The target is adenylate kinase from the Terrabacteria group.

Target sequence: MRLILVGPPGAGKGTQAVHLASHFAIPHISTGDIFRLNLKNGTPLGIQAKSFMDNGNLVPDSVTNEMVRDRFTHGDVGNGFLLDGYPRNVGQAEFLNNALTAANTPLDVVLELKIENEAIIKRLSSRRTCRDCGKIYSDTAKKCESCDGELYQREDDKAEVIKHRLDVYAEQTAPIIDFYQKTGLLKSISALGEVSDISKRAIATLTNGN

Starting minibinder sequence: QNYYTDEEFEKIVEFYYEIYILLFGEHGDKKLWELFKKELRHEEDEIDDMDPSEIFFKFLKFKKRKLQ

A model of the two together, with the target as the first chain:
């Protein structure tokens, strides 16, 4: 199983990635993992990436793309992978498609976690944060259960801010969704409900080959 | 809506701190990084979507705020 996850802020993508990677017995690979390996091992790509970041710049796609290509030459991805945080634009999606096709290991599926903006806004704007430990609670909680600290709503959890984040996500993700839809790789599931219910829907969708 | 257990979250924080040390070699920033952990906990649902450089730029901004 060669799988990519996509979804908006608040969809629970990270939690689902852990469950799906475990279920299919495939490595969960993030851009963070790829970055760490290249930095730790002192690779030429890691040295280039470090130079950009030392100067306060984002790492260019040319470097990130080659790190991703190199990652798929490792022995642990022979039976598949769950890739997270890449691609972030259509150019990266095209690069990935070409690299995996050239390796005769094409993607099996891109799984989209779908949830309405109103549901995300409600979910995230109801968050309360402990000032002392940072743990997250619902808006019905009075105090932190861990350290008895004051709970407050962060500015980033106000509906207006969440709406802007969702607009940015839609602008960045719509071209990637269109790319994978045209190739027939896109499958979508509802991200509403409990974590376990979402996982069951995802597994059913991925195992039915639809 | 907690996406990670406390144990899972501590592993994520340790992972990003290791990358930070590989990039900047700053051992004296450990105390500030522990305070920054609260910021990361709040955004735990988006950590996997961030470019690794975004997390470190967020920490650098956090560090500037604390020095003011």
């Amino acid at each position: 199983m060669r799988l990519i996850l996509v979804g908006p802020p608040g969809a629970g993508k990270g939690t689902q990635a852990v469950h799906l990677a475990s279920h299919f017995a495939i490595p969960h690979i993030s851009t963070g993992d790829i970055f760490r390996l290249n930095l730790k091992n002192g690779t030429p790509l890691g040295i280039q990436a470090k130079s950009f970041m030392d100067n306060g710049n984002l790492v260019p796609d040319s470097v990130t793309n080659e790190m991703v290509r190199d990652r798929f030459t490792h022995g642990d991805v022979g039976n598949g992978f769950l890739l997270d945080g890449y691609p972030r634009n259509v150019g990266q999606a095209e690069f990935l498609n070409n690299a995996l096709t050239a390796a005769n290991t094409p993607l099996d599926v891109v799984l989209e976690l779908k949830i309405e903006n109103e549901a995300i806004i409600k979910r995230l704007s109801s968050r309360r944060t402990c000032r002392d430990c940072g743990k997250i609670y619902s808006d019905t909680a009075k105090k932190c259960e861990s350290c008895d600290g004051e709970l407050y709503q962060r500015e980033d959890d106000k509906a207006e801010v969440i709406k802007h984040r969702l607009d940015v996500y839609a602008e960045q993700t719509a071209p990637i969704i269109d790319f994978y839809q045209k190739t027939g790789l896109l499958k979508s599931i509802s991200a509403l409900g409990e974590v376990s219910d979402i996982s069951k829907r995802a597994i059913a969708t991925l195992t039915n080959g639809n | 809506q907690n996406y990670y257990t406390d144990e899972e979250f501590e592993k994520i924080v340790e992972f990003y701190y290791e990358i930070y040390i590989l990039l900047f070699g700053e051992h004296g920033d450990k105390k500030l990084w522990e305070l920054f952990k609260k910021e990361l906990r709040h955004e735990e649902d988006e950590i996997d979507d961030m470019d690794p450089s975004e997390i470190f730029f967020k920490f650098l901004k956090f560090k500037k705020r604390k020095l003011q």

All structures and binding effects here are computed predictions, not measurements.

## Round 1: Ser53

Binder Ser53, in helix 3, rests against target Met53. True or false: changing serine 53 to valine makes little difference to predicted binding.

Prediction: False; binding deteriorates. The variant cannot be placed reliably on the target, perhaps because a branched side chain fits poorly here. The starting design remains the current lead.

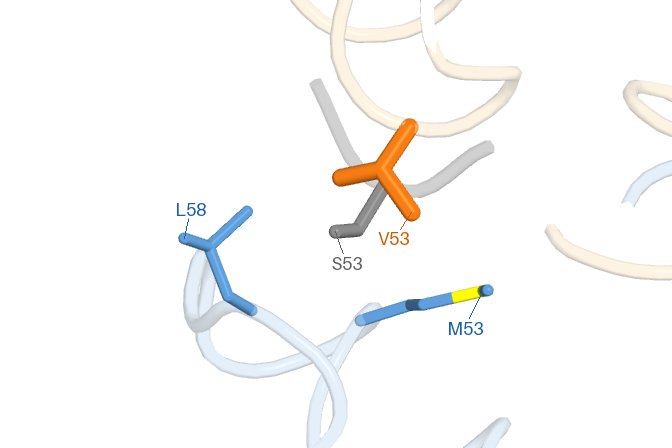
Serine 53 to valine near target Met53 and Leu58, with the old side chain gray, the new one orange and target residues blue. Only one of the repeated predictions is pictured each time, with dashes for its possible hydrogen bonds; the text counts only contacts that most of the models share.

## Round 2: Glu18

Binder Glu18, in helix 1, forms a salt bridge with target Arg36. Is modelled binding weaker or stronger after changing glutamate 18 to tryptophan?

Prediction: Weaker. No dependable binding arrangement emerges. A neutral ring cannot replace the charge pairing, which probably helps position this helix.

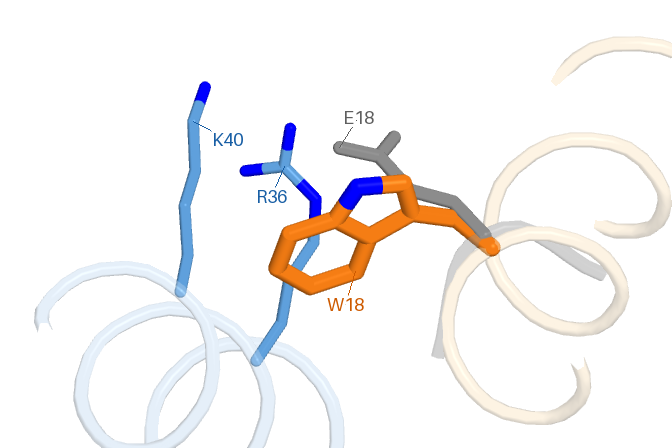
Glutamate 18 to tryptophan, overlaid on the earlier pose, near target Arg36 and Lys40.

## Round 3: Glu46

Binder Glu46, in helix 2, touches target Pro9 and pairs with target Arg165. How does predicted affinity respond to changing glutamate 46 to tryptophan?

Prediction: It rises, and the substitution is kept. The ring lies against target Pro9, Leu124, Arg165 and Leu166, while binder Asp45 gains bonds to target Gly10 and Arg123. Covering this largely nonpolar patch seems worth more than the salt bridge.

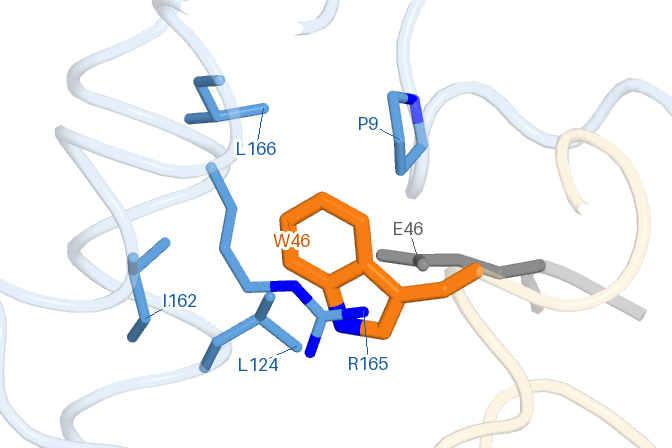
Glutamate 46 to tryptophan among target Pro9, Leu124, Ile162, Arg165 and Leu166.

## Round 4: His42

Binder His42, in helix 2, contacts target Arg154 and hydrogen-bonds through its backbone to target Arg127. True or false: changing histidine 42 to tyrosine leaves predicted binding close to the current lead's.

Prediction: False; binding worsens. Tyrosine keeps both contacts and adds hydrogen bonds to target Asp156 and Asp157, so the contacts do not explain the decline.

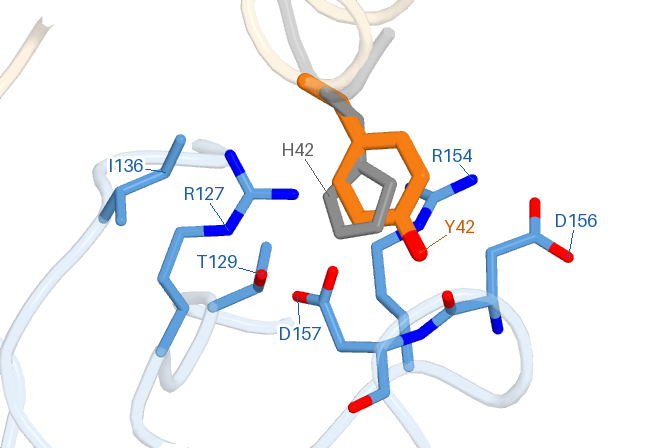
Histidine 42 to tyrosine near target Arg127, Arg154, Asp156 and Asp157.

## Round 5: Asn2

Asn2, in the binder's opening loop, only grazes target Ile136. Should we expect weaker or stronger binding from changing asparagine 2 to tyrosine?

Prediction: Weaker. Tyrosine settles against target Ile136, but binder Glu39 and Asp45 lose their salt bridges to target Arg154 and Arg123, respectively. Those losses may outweigh the local gain.

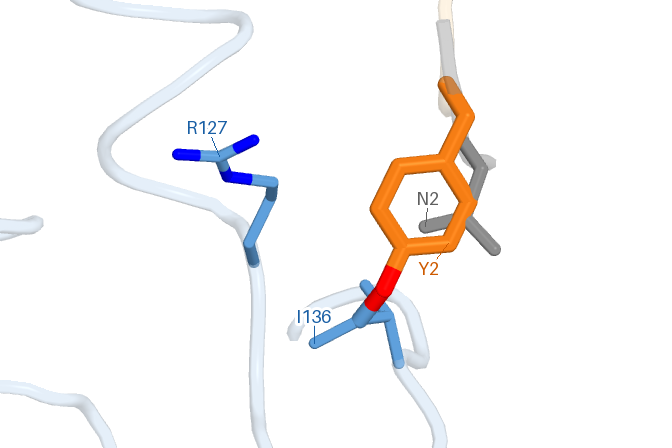
Asparagine 2 to tyrosine beside target Arg127 and Ile136.

## Round 6: Glu18

In the current lead, Glu18 both leans on target Arg36 and pairs with its charge. What happens to predicted affinity on changing glutamate 18 to arginine?

Prediction: It falls sharply, and the binder's placement becomes uncertain. Like tryptophan, arginine forfeits the salt bridge, and repulsion from target Arg36 likely adds to the cost.

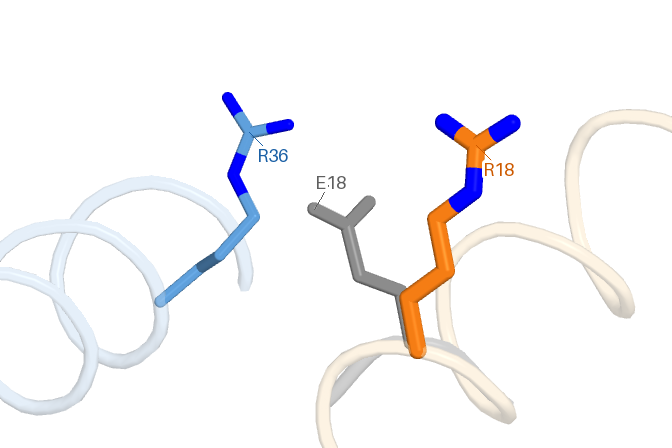
Glutamate 18 to arginine, overlaid on the earlier pose, beside target Arg36.

## Round 7: His42

Binder His42 still meets target Arg127 and Arg154. True or false: changing histidine 42 to glutamate hardly alters computed binding.

Prediction: False; binding deteriorates greatly. There is no trustworthy complex to inspect. Despite the arginines, a negative charge may be unwelcome because target Asp156 and Asp157 also lie nearby.

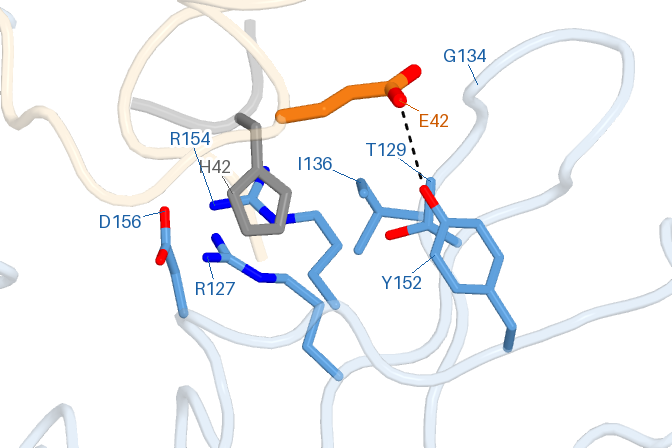
Histidine 42 to glutamate near target Arg127, Arg154 and Asp156.

## Round 8: Phe15

Binder Phe15, in helix 1, covers target Gly32, Asp33 and Arg36. Does changing phenylalanine 15 to glutamate make predicted binding weaker or stronger?

Prediction: Weaker. The ring's packing disappears, and a negative charge now sits close to target Asp33. Both effects plausibly contribute.

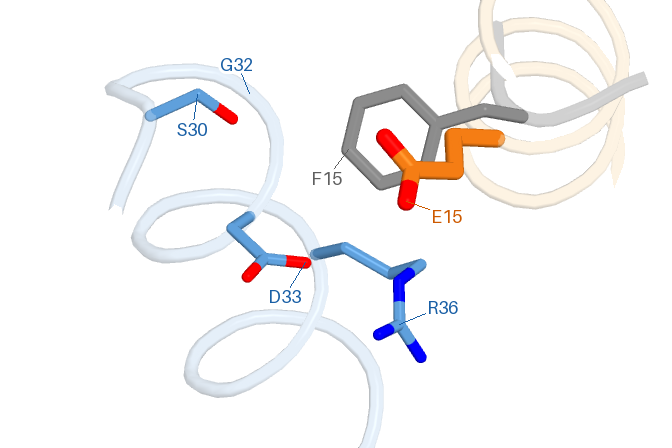
Phenylalanine 15 to glutamate near target Gly32, Asp33 and Arg36.

## Round 9: Lys38

Binder Lys38, in helix 2, makes only glancing contact with target Asp132 and Cys133. How does changing lysine 38 to phenylalanine affect predicted affinity?

Prediction: Affinity rises, and Phe38 joins the current lead. Its ring rests on target Gly134, while binder His42 gains packing against target Arg127 and Asp157. Glycine leaves its backbone accessible, which may suit a flat ring better than a flexible, charged chain.

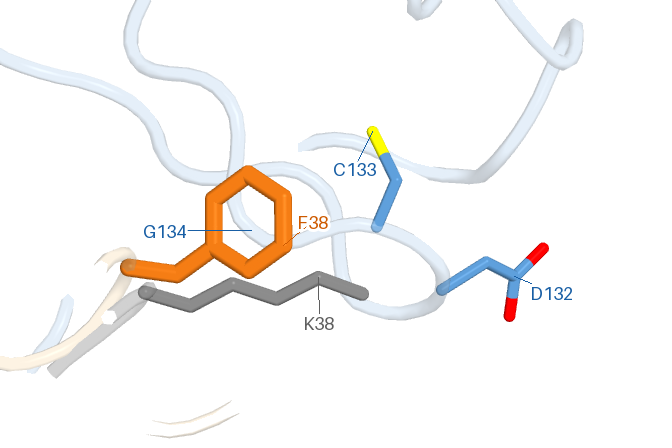
Lysine 38 to phenylalanine beside target Asp132, Cys133 and Gly134.

## Round 10: His42

With Phe38 in place, binder His42 hydrogen-bonds to target Arg127, Arg154 and Asp157 and touches target Ile136. Is modelled binding now weaker or stronger on changing histidine 42 to tyrosine?

Prediction: Weaker again. Tyrosine bonds to target Asp157 but loses the Arg154 hydrogen bond and the Ile136 contact. Histidine's compact ring, able to donate and accept hydrogen bonds, may fit these mixed charges better.

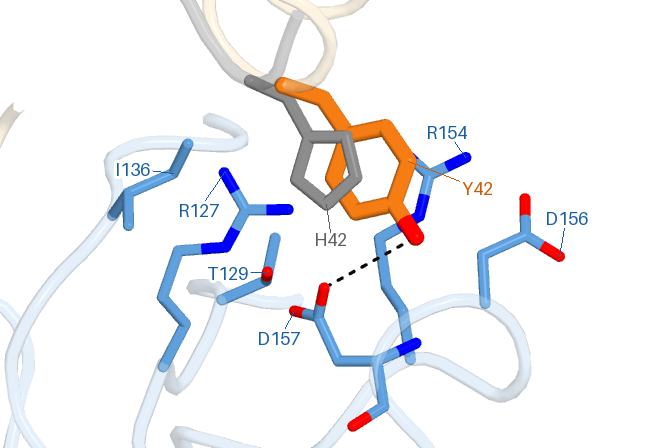
Histidine 42 to tyrosine among target Arg127, Ile136, Arg154 and Asp157.

## Round 11: Trp46

Binder Trp46 now lies against target Pro9, Arg165 and Leu166. True or false: returning tryptophan 46 to glutamate has little effect on predicted binding.

Prediction: False; binding declines. Glutamate retains only the Pro9 contact, and binder Asp45 loses its hold on target Gly10. The reversal supports the idea that this patch favors a broad hydrophobic side chain.

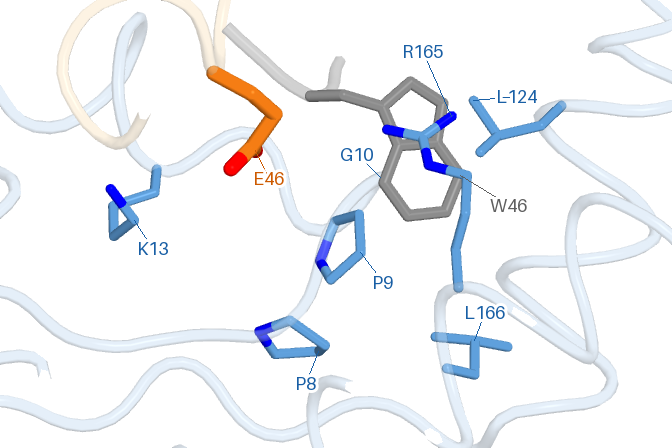
Tryptophan 46 to glutamate near target Pro9, Leu124, Arg165 and Leu166.

## Round 12: Asp49

Asp49, in a binder loop, pairs with target Lys13, touches target Tyr169 and bonds through its backbone to target Arg88. Is predicted binding weaker or stronger after changing aspartate 49 to asparagine?

Prediction: Neither, so Asp49 stays. Asparagine gives up both polar links but contacts target Pro9 and Tyr169, and binder Trp46 regains target Leu124. The added packing may offset the losses.

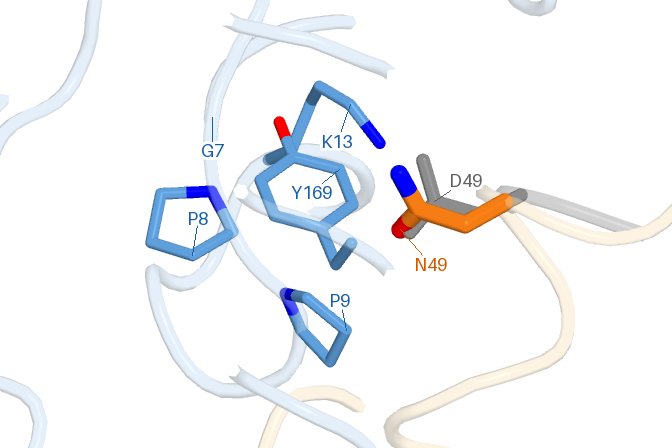
Aspartate 49 to asparagine near target Pro9, Lys13 and Tyr169.

## Round 13: Phe57

Binder Phe57, in helix 3, sits against the target loop of Gly56, Asn57 and Leu58. What does changing phenylalanine 57 to alanine do to predicted affinity?

Prediction: It rises, and Ala57 is carried forward. Alanine scarcely reaches the loop, but binder Ser53 now meets target Leu58, and binder Asp51 meets target Phe35. Removing the ring may let these neighbors seat more closely.

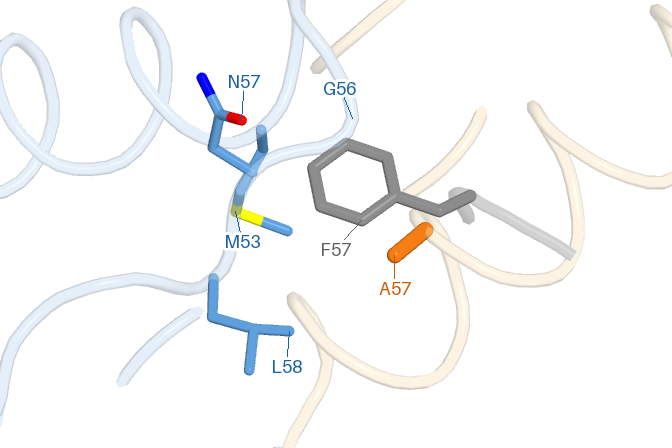
Phenylalanine 57 to alanine beside target Gly56, Asn57 and Leu58.

## Round 14: Tyr3

Tyr3, in the binder's opening loop, contacts target Gly10, Gly12 and Arg123 and hydrogen-bonds to the target backbone at Gly12 and Lys13. True or false: changing tyrosine 3 to glutamine alters computed binding very little.

Prediction: True, and the current lead is unchanged. Glutamine keeps only the packing at Gly12, but binder Gln1 and Tyr4 pick up target Arg123 and Gly14, respectively, possibly compensating.

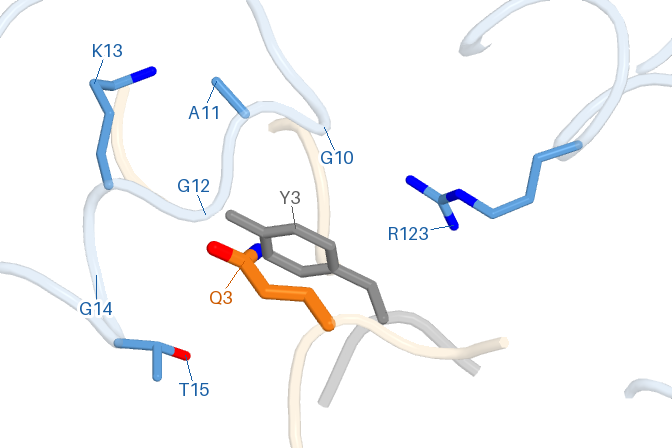
Tyrosine 3 to glutamine near target Gly10, Gly12, Lys13 and Arg123.

## Round 15: Leu22

Binder Leu22, in helix 1, nestles against target Leu39 and Lys40. Should we expect weaker or stronger binding from changing leucine 22 to valine?

Prediction: Much weaker. The binder shifts, valine merely brushes target Lys50, and binder Phe15 loses target Gly32 and Asp33. Leucine's longer reach, and perhaps its greater preference for helices, may keep helix 1 seated.

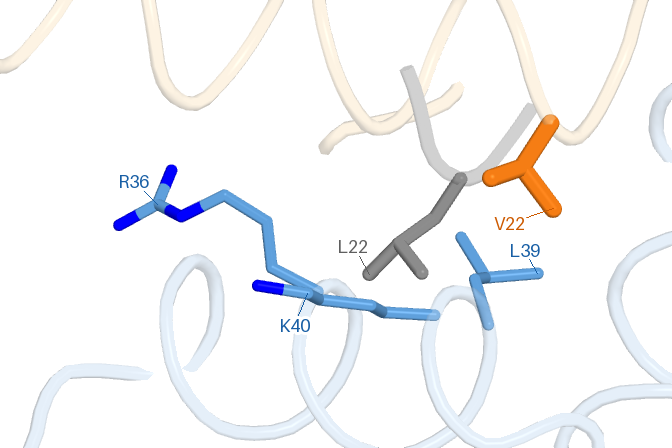
Leucine 22 to valine near target Arg36, Leu39 and Lys40.

## Round 16: Leu23

Binder Leu23, in helix 1, touches target Leu39, Lys50 and Met53, and its backbone bonds to that lysine. How does predicted affinity respond to changing leucine 23 to alanine?

Prediction: It rises, and Ala23 enters the current lead. The Leu39 contact and backbone bond survive, while binder Phe24 and Phe56 gain contact with target Met53. The smaller residue probably makes room for them.

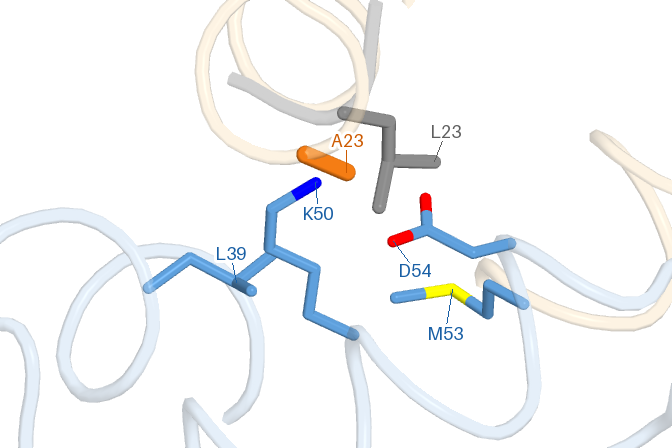
Leucine 23 to alanine near target Leu39, Lys50 and Met53.

## Round 17: Glu39

Binder Glu39, in helix 2, forms a salt bridge with target Arg154. True or false: changing glutamate 39 to serine leaves predicted binding much the same.

Prediction: False; binding weakens. Short, neutral serine hardly reaches the arginine, and binder Asp45 also loses its pairing with target Arg123. The missing salt bridges are the likely cause.

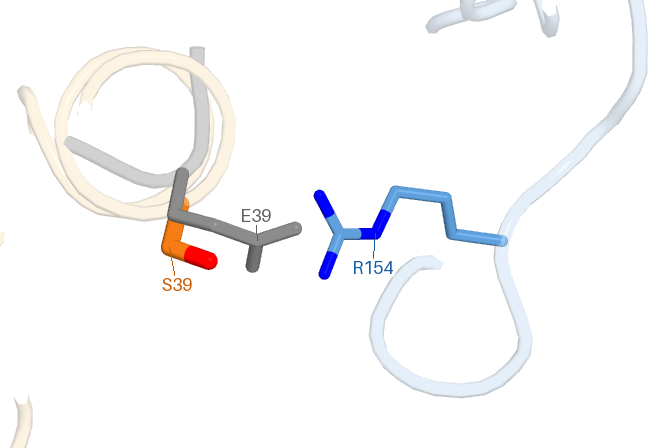
Glutamate 39 to serine beside target Arg154.

## Round 18: Glu39

The current lead retains Glu39, paired with target Arg154. Is modelled binding weaker or stronger after changing glutamate 39 to aspartate?

Prediction: Neither, and Glu39 stays. Aspartate preserves the salt bridge. Together with the serine result, this suggests that charge matters more here than exact length.

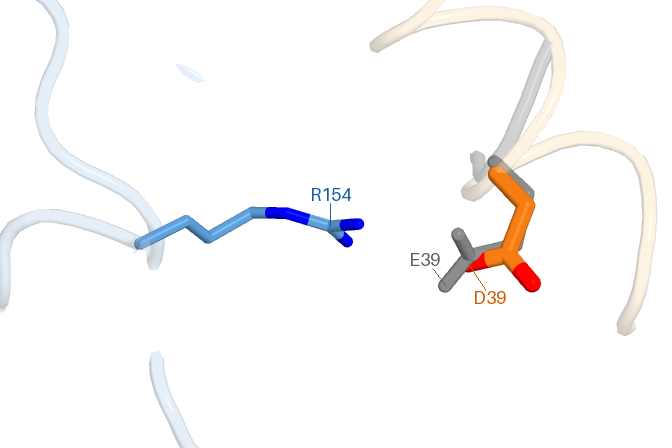
Glutamate 39 to aspartate beside target Arg154.

## What the target wants

The best design overall carries four substitutions: leucine 23 to alanine, lysine 38 to phenylalanine, glutamate 46 to tryptophan and phenylalanine 57 to alanine. It is predicted to bind far better than the starting design, with a confidently modelled interface.

Final sequence: QNYYTDEEFEKIVEFYYEIYILAFGEHGDKKLWELFKFELRHEEDWIDDMDPSEIFAKFLKFKKRKLQ

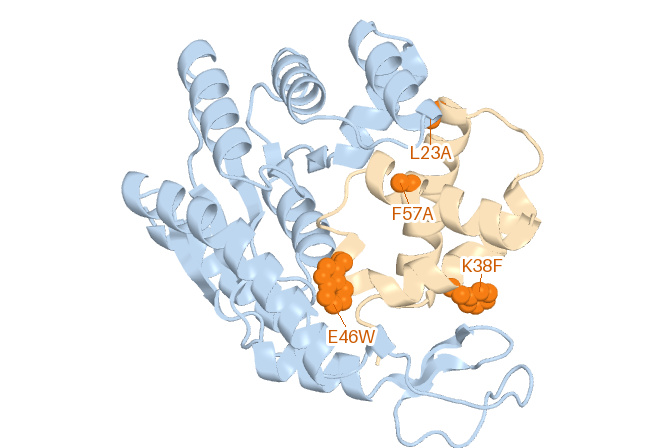
The final complex, with the target pale blue, the binder pale orange and the substituted side chains as orange spheres.

Along binder helix 1, the predictions favor an aromatic ring at 15 over target Gly32 and Asp33, an acid at 18 facing target Arg36, and leucine at 22 against target Lys40. Along helix 2, they favor a flat ring at 38 on target Gly134, either acid at 39 for target Arg154, histidine at 42 among the mixed charges, and tryptophan at 46 against target Pro9 and Leu124.

Alanine is preferred at binder positions 23 and 57, apparently letting neighbors reach target Met53 and Leu58, while binder positions 3 and 49 tolerate the amides tried. The predictions discourage placing like charges beside target Asp33 or Arg36, shortening binder Leu22, and putting valine at binder position 53 or tyrosine at 2 or 42, even where tyrosine adds contacts.